# Tuning a two-helix minibinder against ribosomal protein uL14

Our target is the large ribosomal subunit protein uL14: MSKRGRGGSSGEKFRISLGLPVGAVINCADNTGAKNLYIISVKGIIGRLNRLPAAGVGDMVMATVKKGKSEPRKKVHPAGVIRQHRRKDEVFLYFEDNAGVIVNNKGKMKGSAITGPAAKECADLRPRIASNAGSIA

Our starting design is a 65-residue minibinder: GIPALLRRYRALSRRNLRILREVMRREAENGEEEDEETMRLDERVEEIAPRQVALQRRMEELAAQ

This is the structural model for those sequences.
């Protein structure tokens, strides 16, 4: 019974996630001075069988800033994902980029404005982020 | 194989989560002022991420065969 045959349709087969895993770099769409976010932790259930955790729109991650002003670059930030090029677990394209915004521990944005649209899923799950968006797609 | 690599990935994730909880706890108690221990914890978390990326790449390579 090969890895292709045994349990392939019902079993413990490892699945590659289409979301944003640890190590992904996304644009920072807020006005904090950060230009990108390097994801160091994705929040969510680690025990999901045969799949690595990955973030999608509306999810919270922990990230560091690799490009931008020096103040945001000094520490780890919580961040919310607001746009995604591909939906988690789907192949259809969603937005032109992947983007997130820096928040505090309570989920409120540190910045005051979002560049570009926020996805509908983000608006549904994270109203404190969506309130700073000029448009919702 | 993939099960062993996945166990190592998840072990790193649990360690990472524990450290991040401590960072968040210290931030709640001390505000956003930097202290040396929080800076050390941030560095430790950043060191874990490349190890998880390497394990992920190995698992993806194996899954593609």
């Amino acid at each position: 019974m090969s890895k292709r045959g045994r349990g392939g349709s019902s079993g413990e087969k490892f699945r590659i996630s289409l979301g944003l895993p640890v190590g992904a770099v996304i644009n920072c769409a807020d006005n904090t001075g950060a230009k990108n976010l390097y994801i160091i932790s994705v929040k969510g259930i680690i025990g999901r069988l045969n799949r690595l955790p990955a973030a999608g729109v509306g999810d919270m991650v922990m990230a560091t800033v690799k490009k931008g002003k020096s103040e945001p670059r000094k520490k780890v930030h919580p961040a919310g994902v607001i746009r995604q090029h591909r939906r988690k677990d789907e192949v259809f394209l969603y937005f032109e980029d992947n983007a997130g915004v820096i928040v505090n521990n309570k989920g409120k944005m540190k910045g005051s404005a979002i560049t570009g649209p926020a996805a509908k899923e983000c608006a549904d799950l994270r109203p404190r982020i969506a309130s700073n968006a000029g448009s919702i797609a | 194989g993939i099960p062993a690599l996945l166990r190592r990935y998840r072990a790193l994730s649990r360690r990472n989560l524990r450290i991040l909880r401590e960072v968040m706890r210290r931030e709640a108690e001390n505000g956003e002022e930097e202290d040396e221990e929080t800076m050390r914890l941030d560095e430790r978390v950043e060191e874990i991420a490349p190890r998880q990326v390497a394990l992920q790449r190995r698992m993806e390579e194996l899954a593609a065969q």

Let's begin with the site. The binder lays two helices across target strands carrying I40, M62 and T64, and reaches loops carrying F14, V22, L52 and V76. Much of this surface is nonpolar, with basic residues and exposed backbone nearby.

Every structure and outcome here is a computed prediction, not a laboratory measurement. Each trial mutates the best design so far, which we call the parent sequence, and is compared with it. All mutations are in the binder.

## Trial 1: E32→K + Q56→L

The model suggests that E32→K + Q56→L leaves affinity far lower than before. In the parent sequence, loop residue E32 forms a salt bridge with target K110, while Q56, on helix 2, rests against target P21 and L52. The variant cannot be placed reliably. Reversing the charge or losing the polar amide could be responsible.

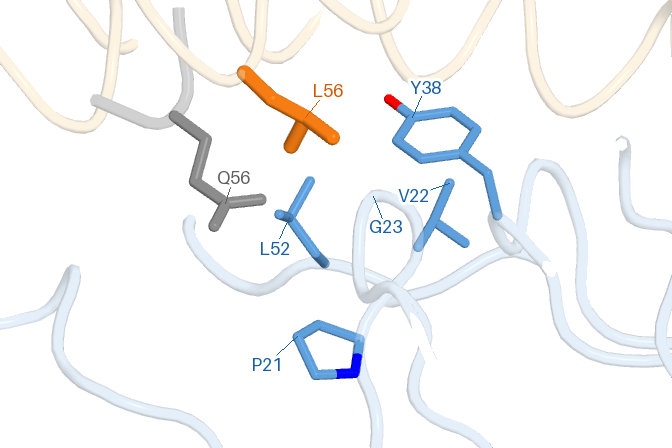
Q56→L near target P21, V22, Y38 and L52, with the old side chain gray, the new one orange and target residues blue. These views use one predicted model apiece and draw its polar contacts as dashes; the text follows the consensus of the predictions, so the two can differ.

## Trial 2: D42→E

D42→E, on helix 2, has a neutral influence on predicted binding. Both acids lie against target V76, so the extra methylene finds no new partner, and elsewhere binder A63 loses touch with target F14. We keep the parent sequence.

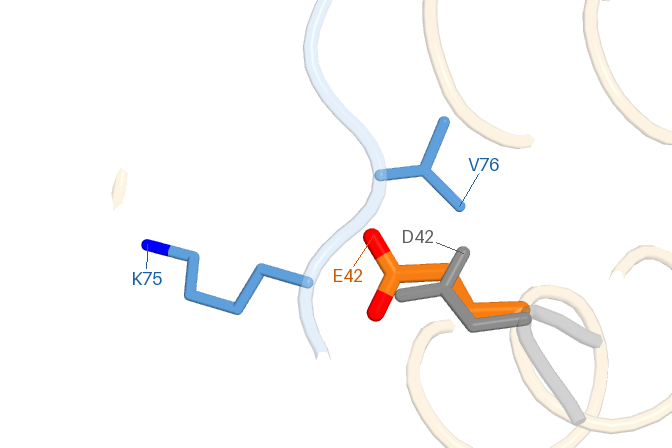
D42→E beside target K75 and V76.

## Trial 3: Q65→E

For Q65→E, the model returns severely impaired binding. The backbone of this terminal glutamine hydrogen-bonds to target K3. Glutamate has the same backbone, and the variant gives no dependable structure, so the contacts do not explain the drop.

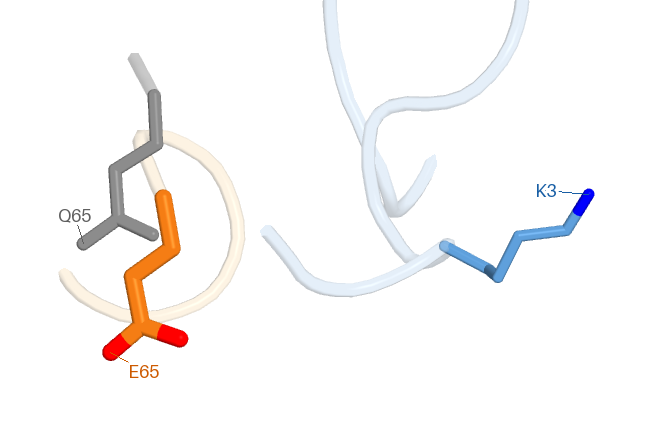
Q65→E beside target K3.

## Trial 4: L20→T + V53→M

Per the model, L20→T + V53→M greatly impairs recognition of the target. L20 on helix 1 covers target M62, and V53 on helix 2 meets target V22. Where their replacements sit is uncertain. Threonine may offer too little nonpolar surface, or methionine may need too much room.

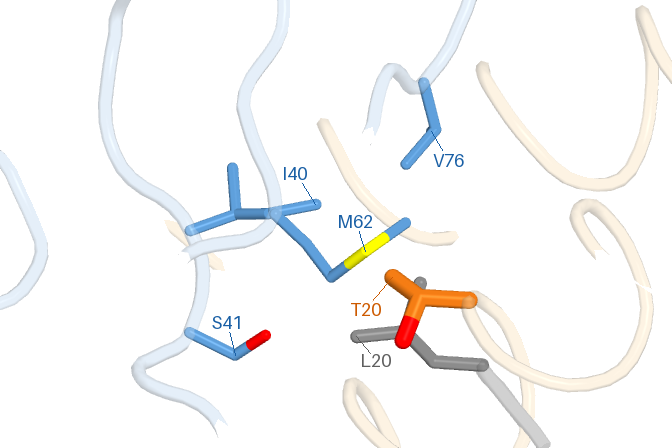
L20→T among target I40, S41, M62 and V76.

## Trial 5: L17→E

Predicted binding with L17→E improves. Neither residue makes steady contact with the target, so the interface offers no direct explanation. Perhaps glutamate steadies helix 1 by pairing with the binder's own R14 and R21, each about a turn away. E17 joins the parent sequence.

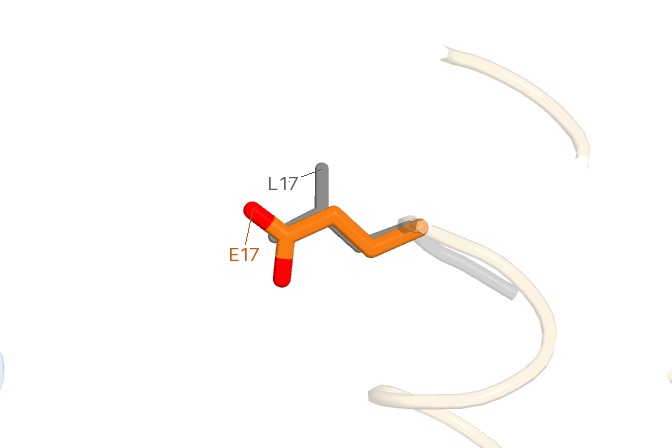
L17→E, with no target residue close enough to be drawn.

## Trial 6: N30→Q

The model suggests that N30→Q leaves affinity about where it was. We are exchanging similar amides late in helix 1, and neither engages the target consistently. N30 stays.

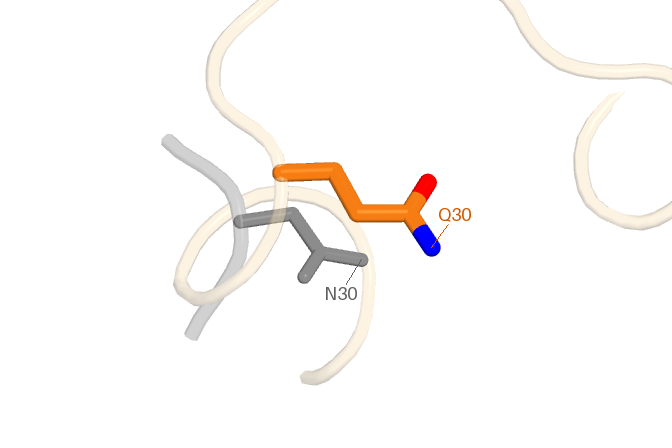
N30→Q, with no target residue within drawing range.

## Trial 7: Y9→Q

Y9→Q, on the binding face of helix 1, disfavors binding in the model. Tyrosine lies against target L52 and P53, a natural setting for a broad aromatic ring. We have no trustworthy placement for glutamine, but it probably covers that nonpolar patch less well.

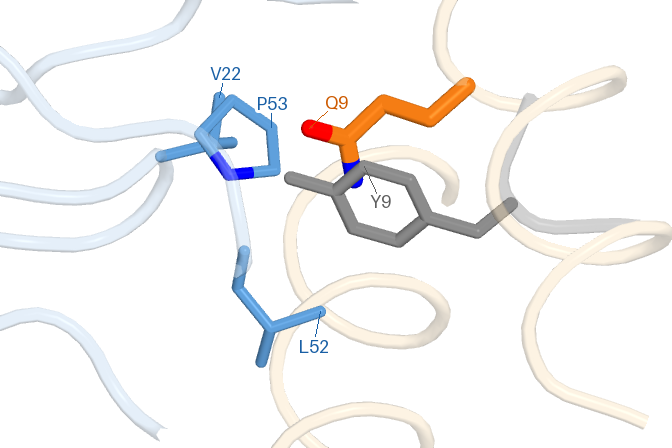
Y9→Q near target V22, L52 and P53.

## Trial 8: V53→W

For V53→W, the model returns much poorer binding. Valine sits against target V22, whereas the tryptophan variant has no convincing docked arrangement. The likely lesson is that space here is limited, which would also fit the earlier pair containing methionine.

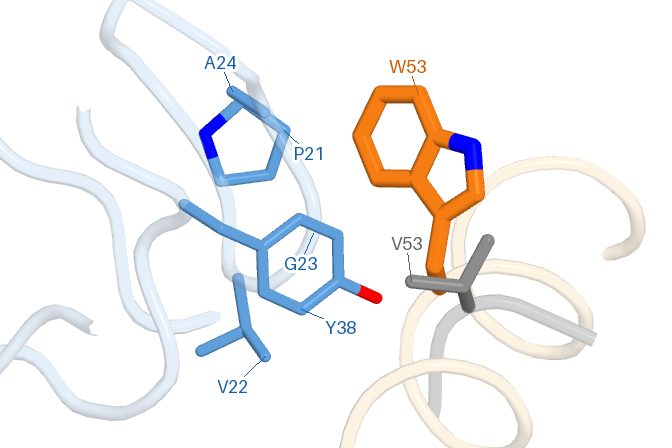
V53→W near target P21, V22, G23, A24 and Y38.

## Trial 9: M59→F

Per the model, M59→F sharply impairs recognition. Methionine, late in helix 2, touches both target F14 and L52; with phenylalanine, the complex is too uncertain to read. A rigid ring may be harder than a flexible chain for this particular parent sequence to accommodate.

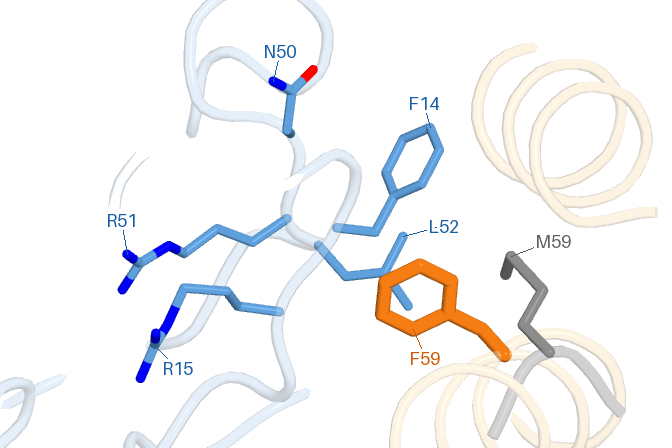
M59→F near target F14, R15, N50, R51 and L52.

## Trial 10: A49→Y

Predicted binding with A49→Y worsens dramatically. Alanine tucks helix 2 against target Y38 and I40. The variant yields no reliable geometry, but we can infer that tyrosine is too large for so close an approach.

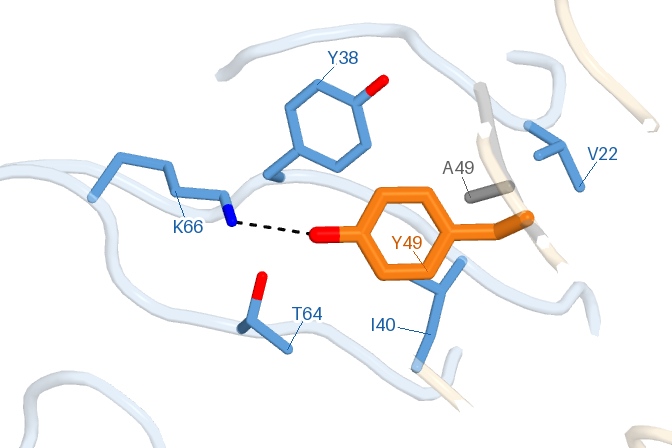
A49→Y near target V22, Y38, I40, T64 and K66.

## Trial 11: L20→T + Q52→V

The model suggests that L20→T + Q52→V leaves affinity far lower. L20 now contacts target M62 and V76, while Q52 on helix 2 only grazes target V22 and I40. The new contacts are unresolved. Both pairs containing T20 fare badly, which casts suspicion on it without isolating it.

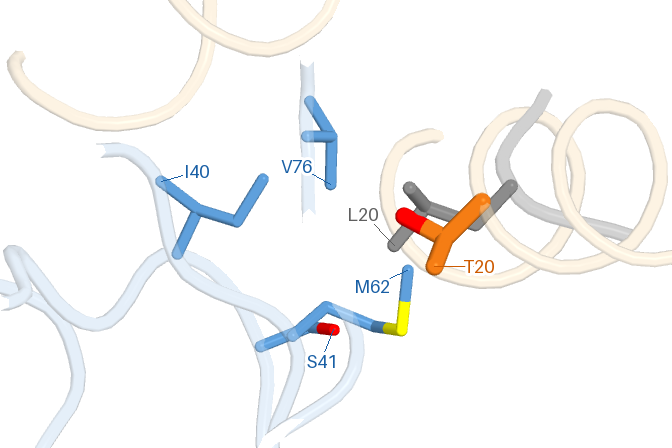
L20→T facing target I40, S41, M62 and V76.

## Trial 12: D42→E

D42→E, now alongside E17, favors predicted binding. Either acid leans on target K75 and V76 and hydrogen-bonds to the V76 backbone, so the contacts do not explain the gain. Recall that this mutation is neutral in the starting design: its value seems to depend on the surrounding sequence. We carry E42 forward.

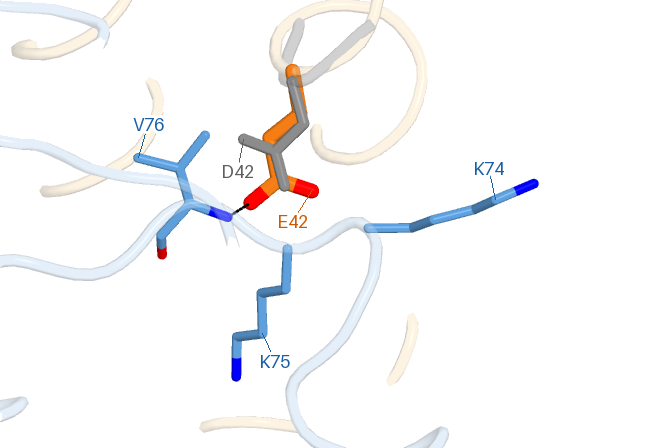
D42→E beside target K74, K75 and V76.

## Trial 13: E42→P + Q52→M

For E42→P + Q52→M, the model returns impaired binding. Proline still touches target V76 but gives up target K75 and the backbone hydrogen bond, while M52 settles onto target V22. Elsewhere, binder Y9 and R10 reach target I46, binder E46 hydrogen-bonds to target T64, and R10 loses its bond to the target's L49 backbone. Proline could disturb helix 2, but either mutation may carry the cost.

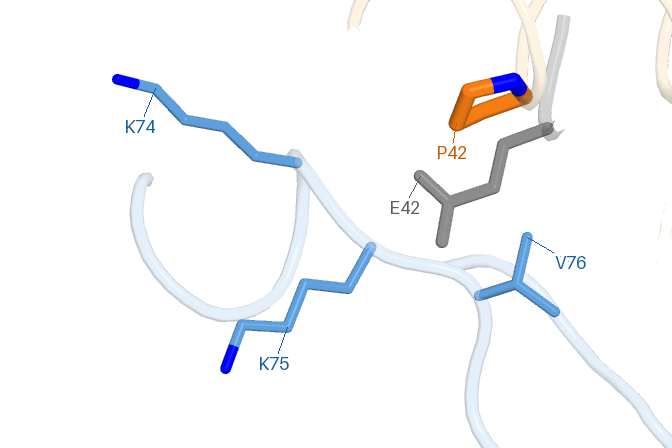
E42→P beside target K74, K75 and V76.

## Trial 14: M59→F

Per the model, M59→F probably leaves recognition intact this time. The ring keeps target L52 and loses target F14. Binder L6, Y9 and E46 gain interactions with target G47, I46 and T64, respectively, while binder R10 and Q56 lose theirs with the target's L49 backbone and P21. With E42 present, the interface apparently can adjust to the ring. There is no net gain, so M59 stays.

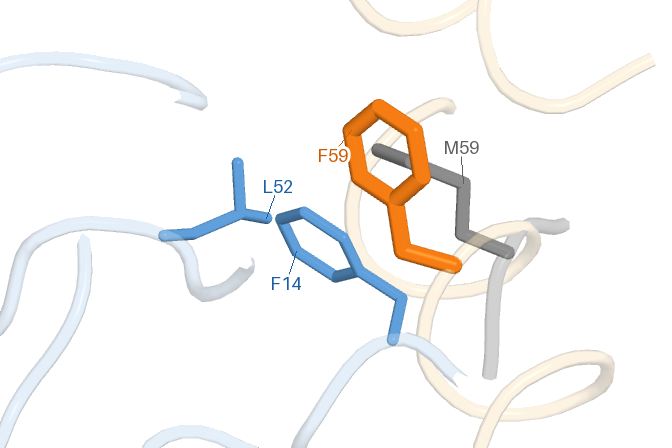
M59→F near target F14 and L52.

## Trial 15: A49→T

Predicted binding with A49→T holds. Threonine meets target Y38 and I40 as alanine does, although binder E46 slips off target T64. This position seems to accept a little extra bulk, well short of tyrosine's. We keep alanine.

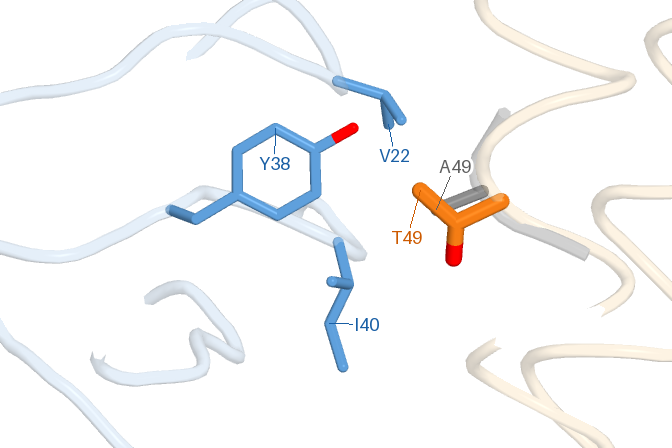
A49→T near target V22, Y38 and I40.

## Trial 16: V45→A

The model suggests that V45→A leaves affinity higher than before. Valine presses on target I40, alanine only brushes it, and neighboring binder E46 gains a hydrogen bond to target T64. Trimming the side chain may let helix 2 sit more comfortably, and alanine also suits helices better. A45 enters the parent sequence.

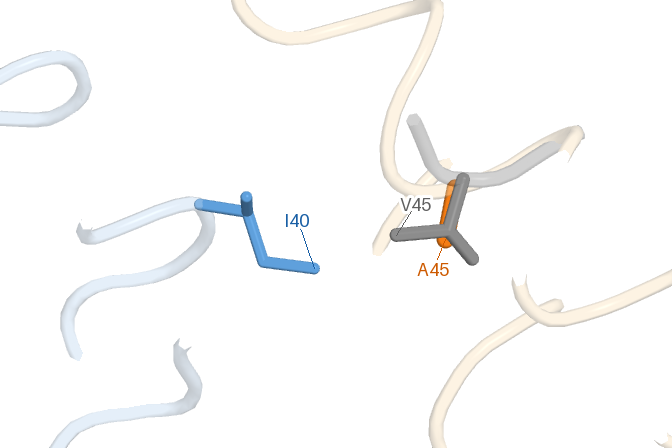
V45→A beside target I40.

## Trial 17: Q52→V

Q52→V, on its own, disfavors predicted binding. Glutamine skims target V22 and I40; valine engages V22 more fully, but binder A49 loses target Y38. One reading is that firmer nonpolar contact here unsettles the helix, which would also fit the pair containing M52.

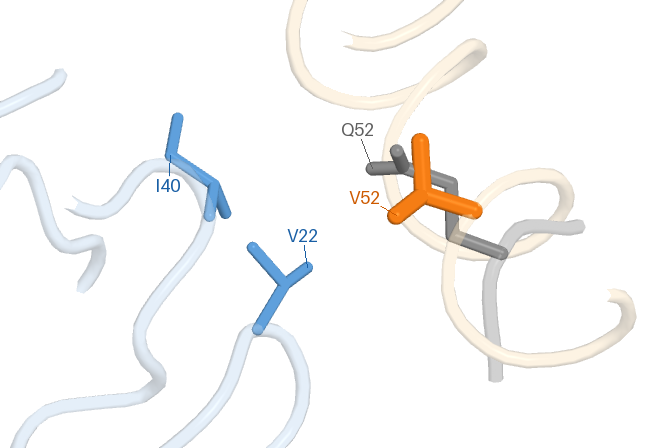
Q52→V near target V22 and I40.

## Trial 18: E27→R + P50→N

For E27→R + P50→N, the model returns improved binding. On helix 1, E27 hardly reaches target V76, whereas arginine hydrogen-bonds to its backbone. On helix 2, proline's glancing contact with target Y38 becomes a hydrogen bond from asparagine. Binder E46 shifts its packing from target T64 to Y38, which binder A49 no longer touches. Both new bonds may help, as may removing a proline from a helix, but we cannot divide the credit. Both mutations go forward.

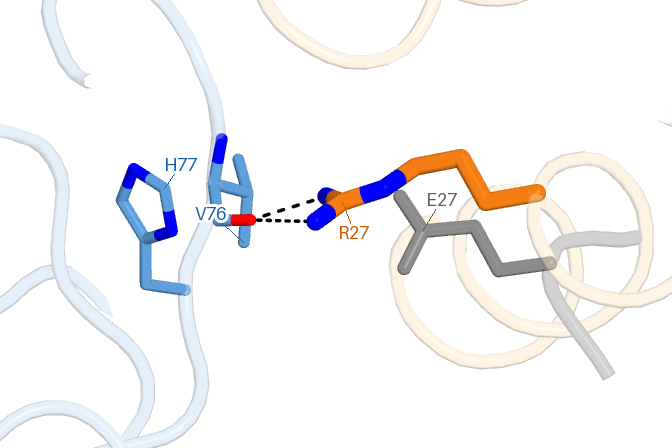
E27→R near target V76 and H77.

## Trial 19: R27→K + E42→N

Per the model, R27→K + E42→N probably leaves recognition intact. Lysine preserves the bond to the target's V76 backbone. Asparagine stays against V76, lets go of target K75, and hydrogen-bonds to the target's K74 backbone instead. Backbone bonding may therefore matter more than the exact side chains. The parent sequence stands.

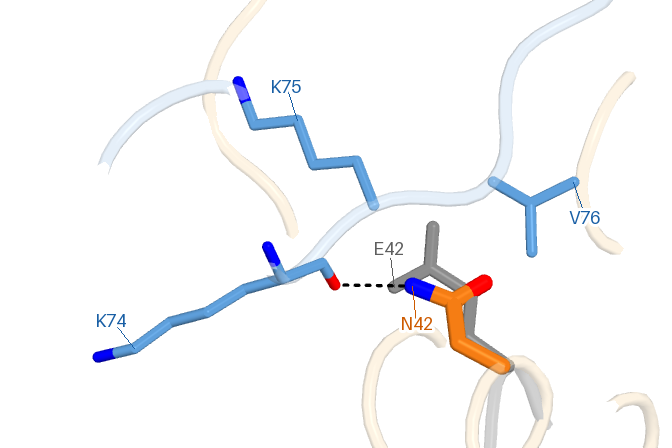
E42→N beside target K74, K75 and V76.

## L17→E + E27→R + D42→E + V45→A + P50→N

Together, these mutations give our best design: GIPALLRRYRALSRRNERILREVMRRRAENGEEEDEETMRLEERAEEIANRQVALQRRMEELAAQ

Its predicted binding is far better than the starting design's, and its interface is modelled with confidence.

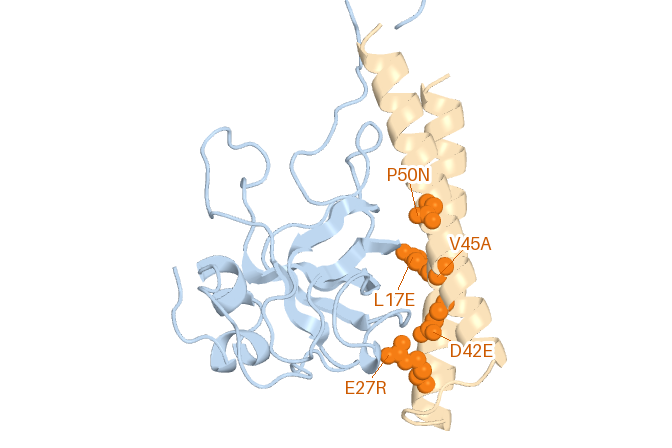
The whole final complex, with the target pale blue, the binder pale orange and side chains that differ from the start as orange spheres.

## What this target wants from a binder

The predictions favor nonpolar side chains sized to fit. On helix 1, that means aromatic Y9 over target L52 and P53, and probably leucine at 20 against target I40, M62 and V76. On helix 2, it means small residues at 45 and 49 over target I40, compact V53 against target V22, and flexible M59 touching target F14 and L52.

Around that core, they favor polar partners: binder positions 27 and 42 bonding to the target backbone around V76, binder N50 to target Y38, and binder E46 to target T64 and K66. Glutamate at 17 helps without steady contact.

They argue against large rings at 49 and 53, glutamine at 9, valine at 52 and glutamate at 65. Threonine at 20 and lysine at 32 are suspect, though tested only in pairs. And as positions 42 and 59 show us, a mutation's predicted effect can change with the parent sequence.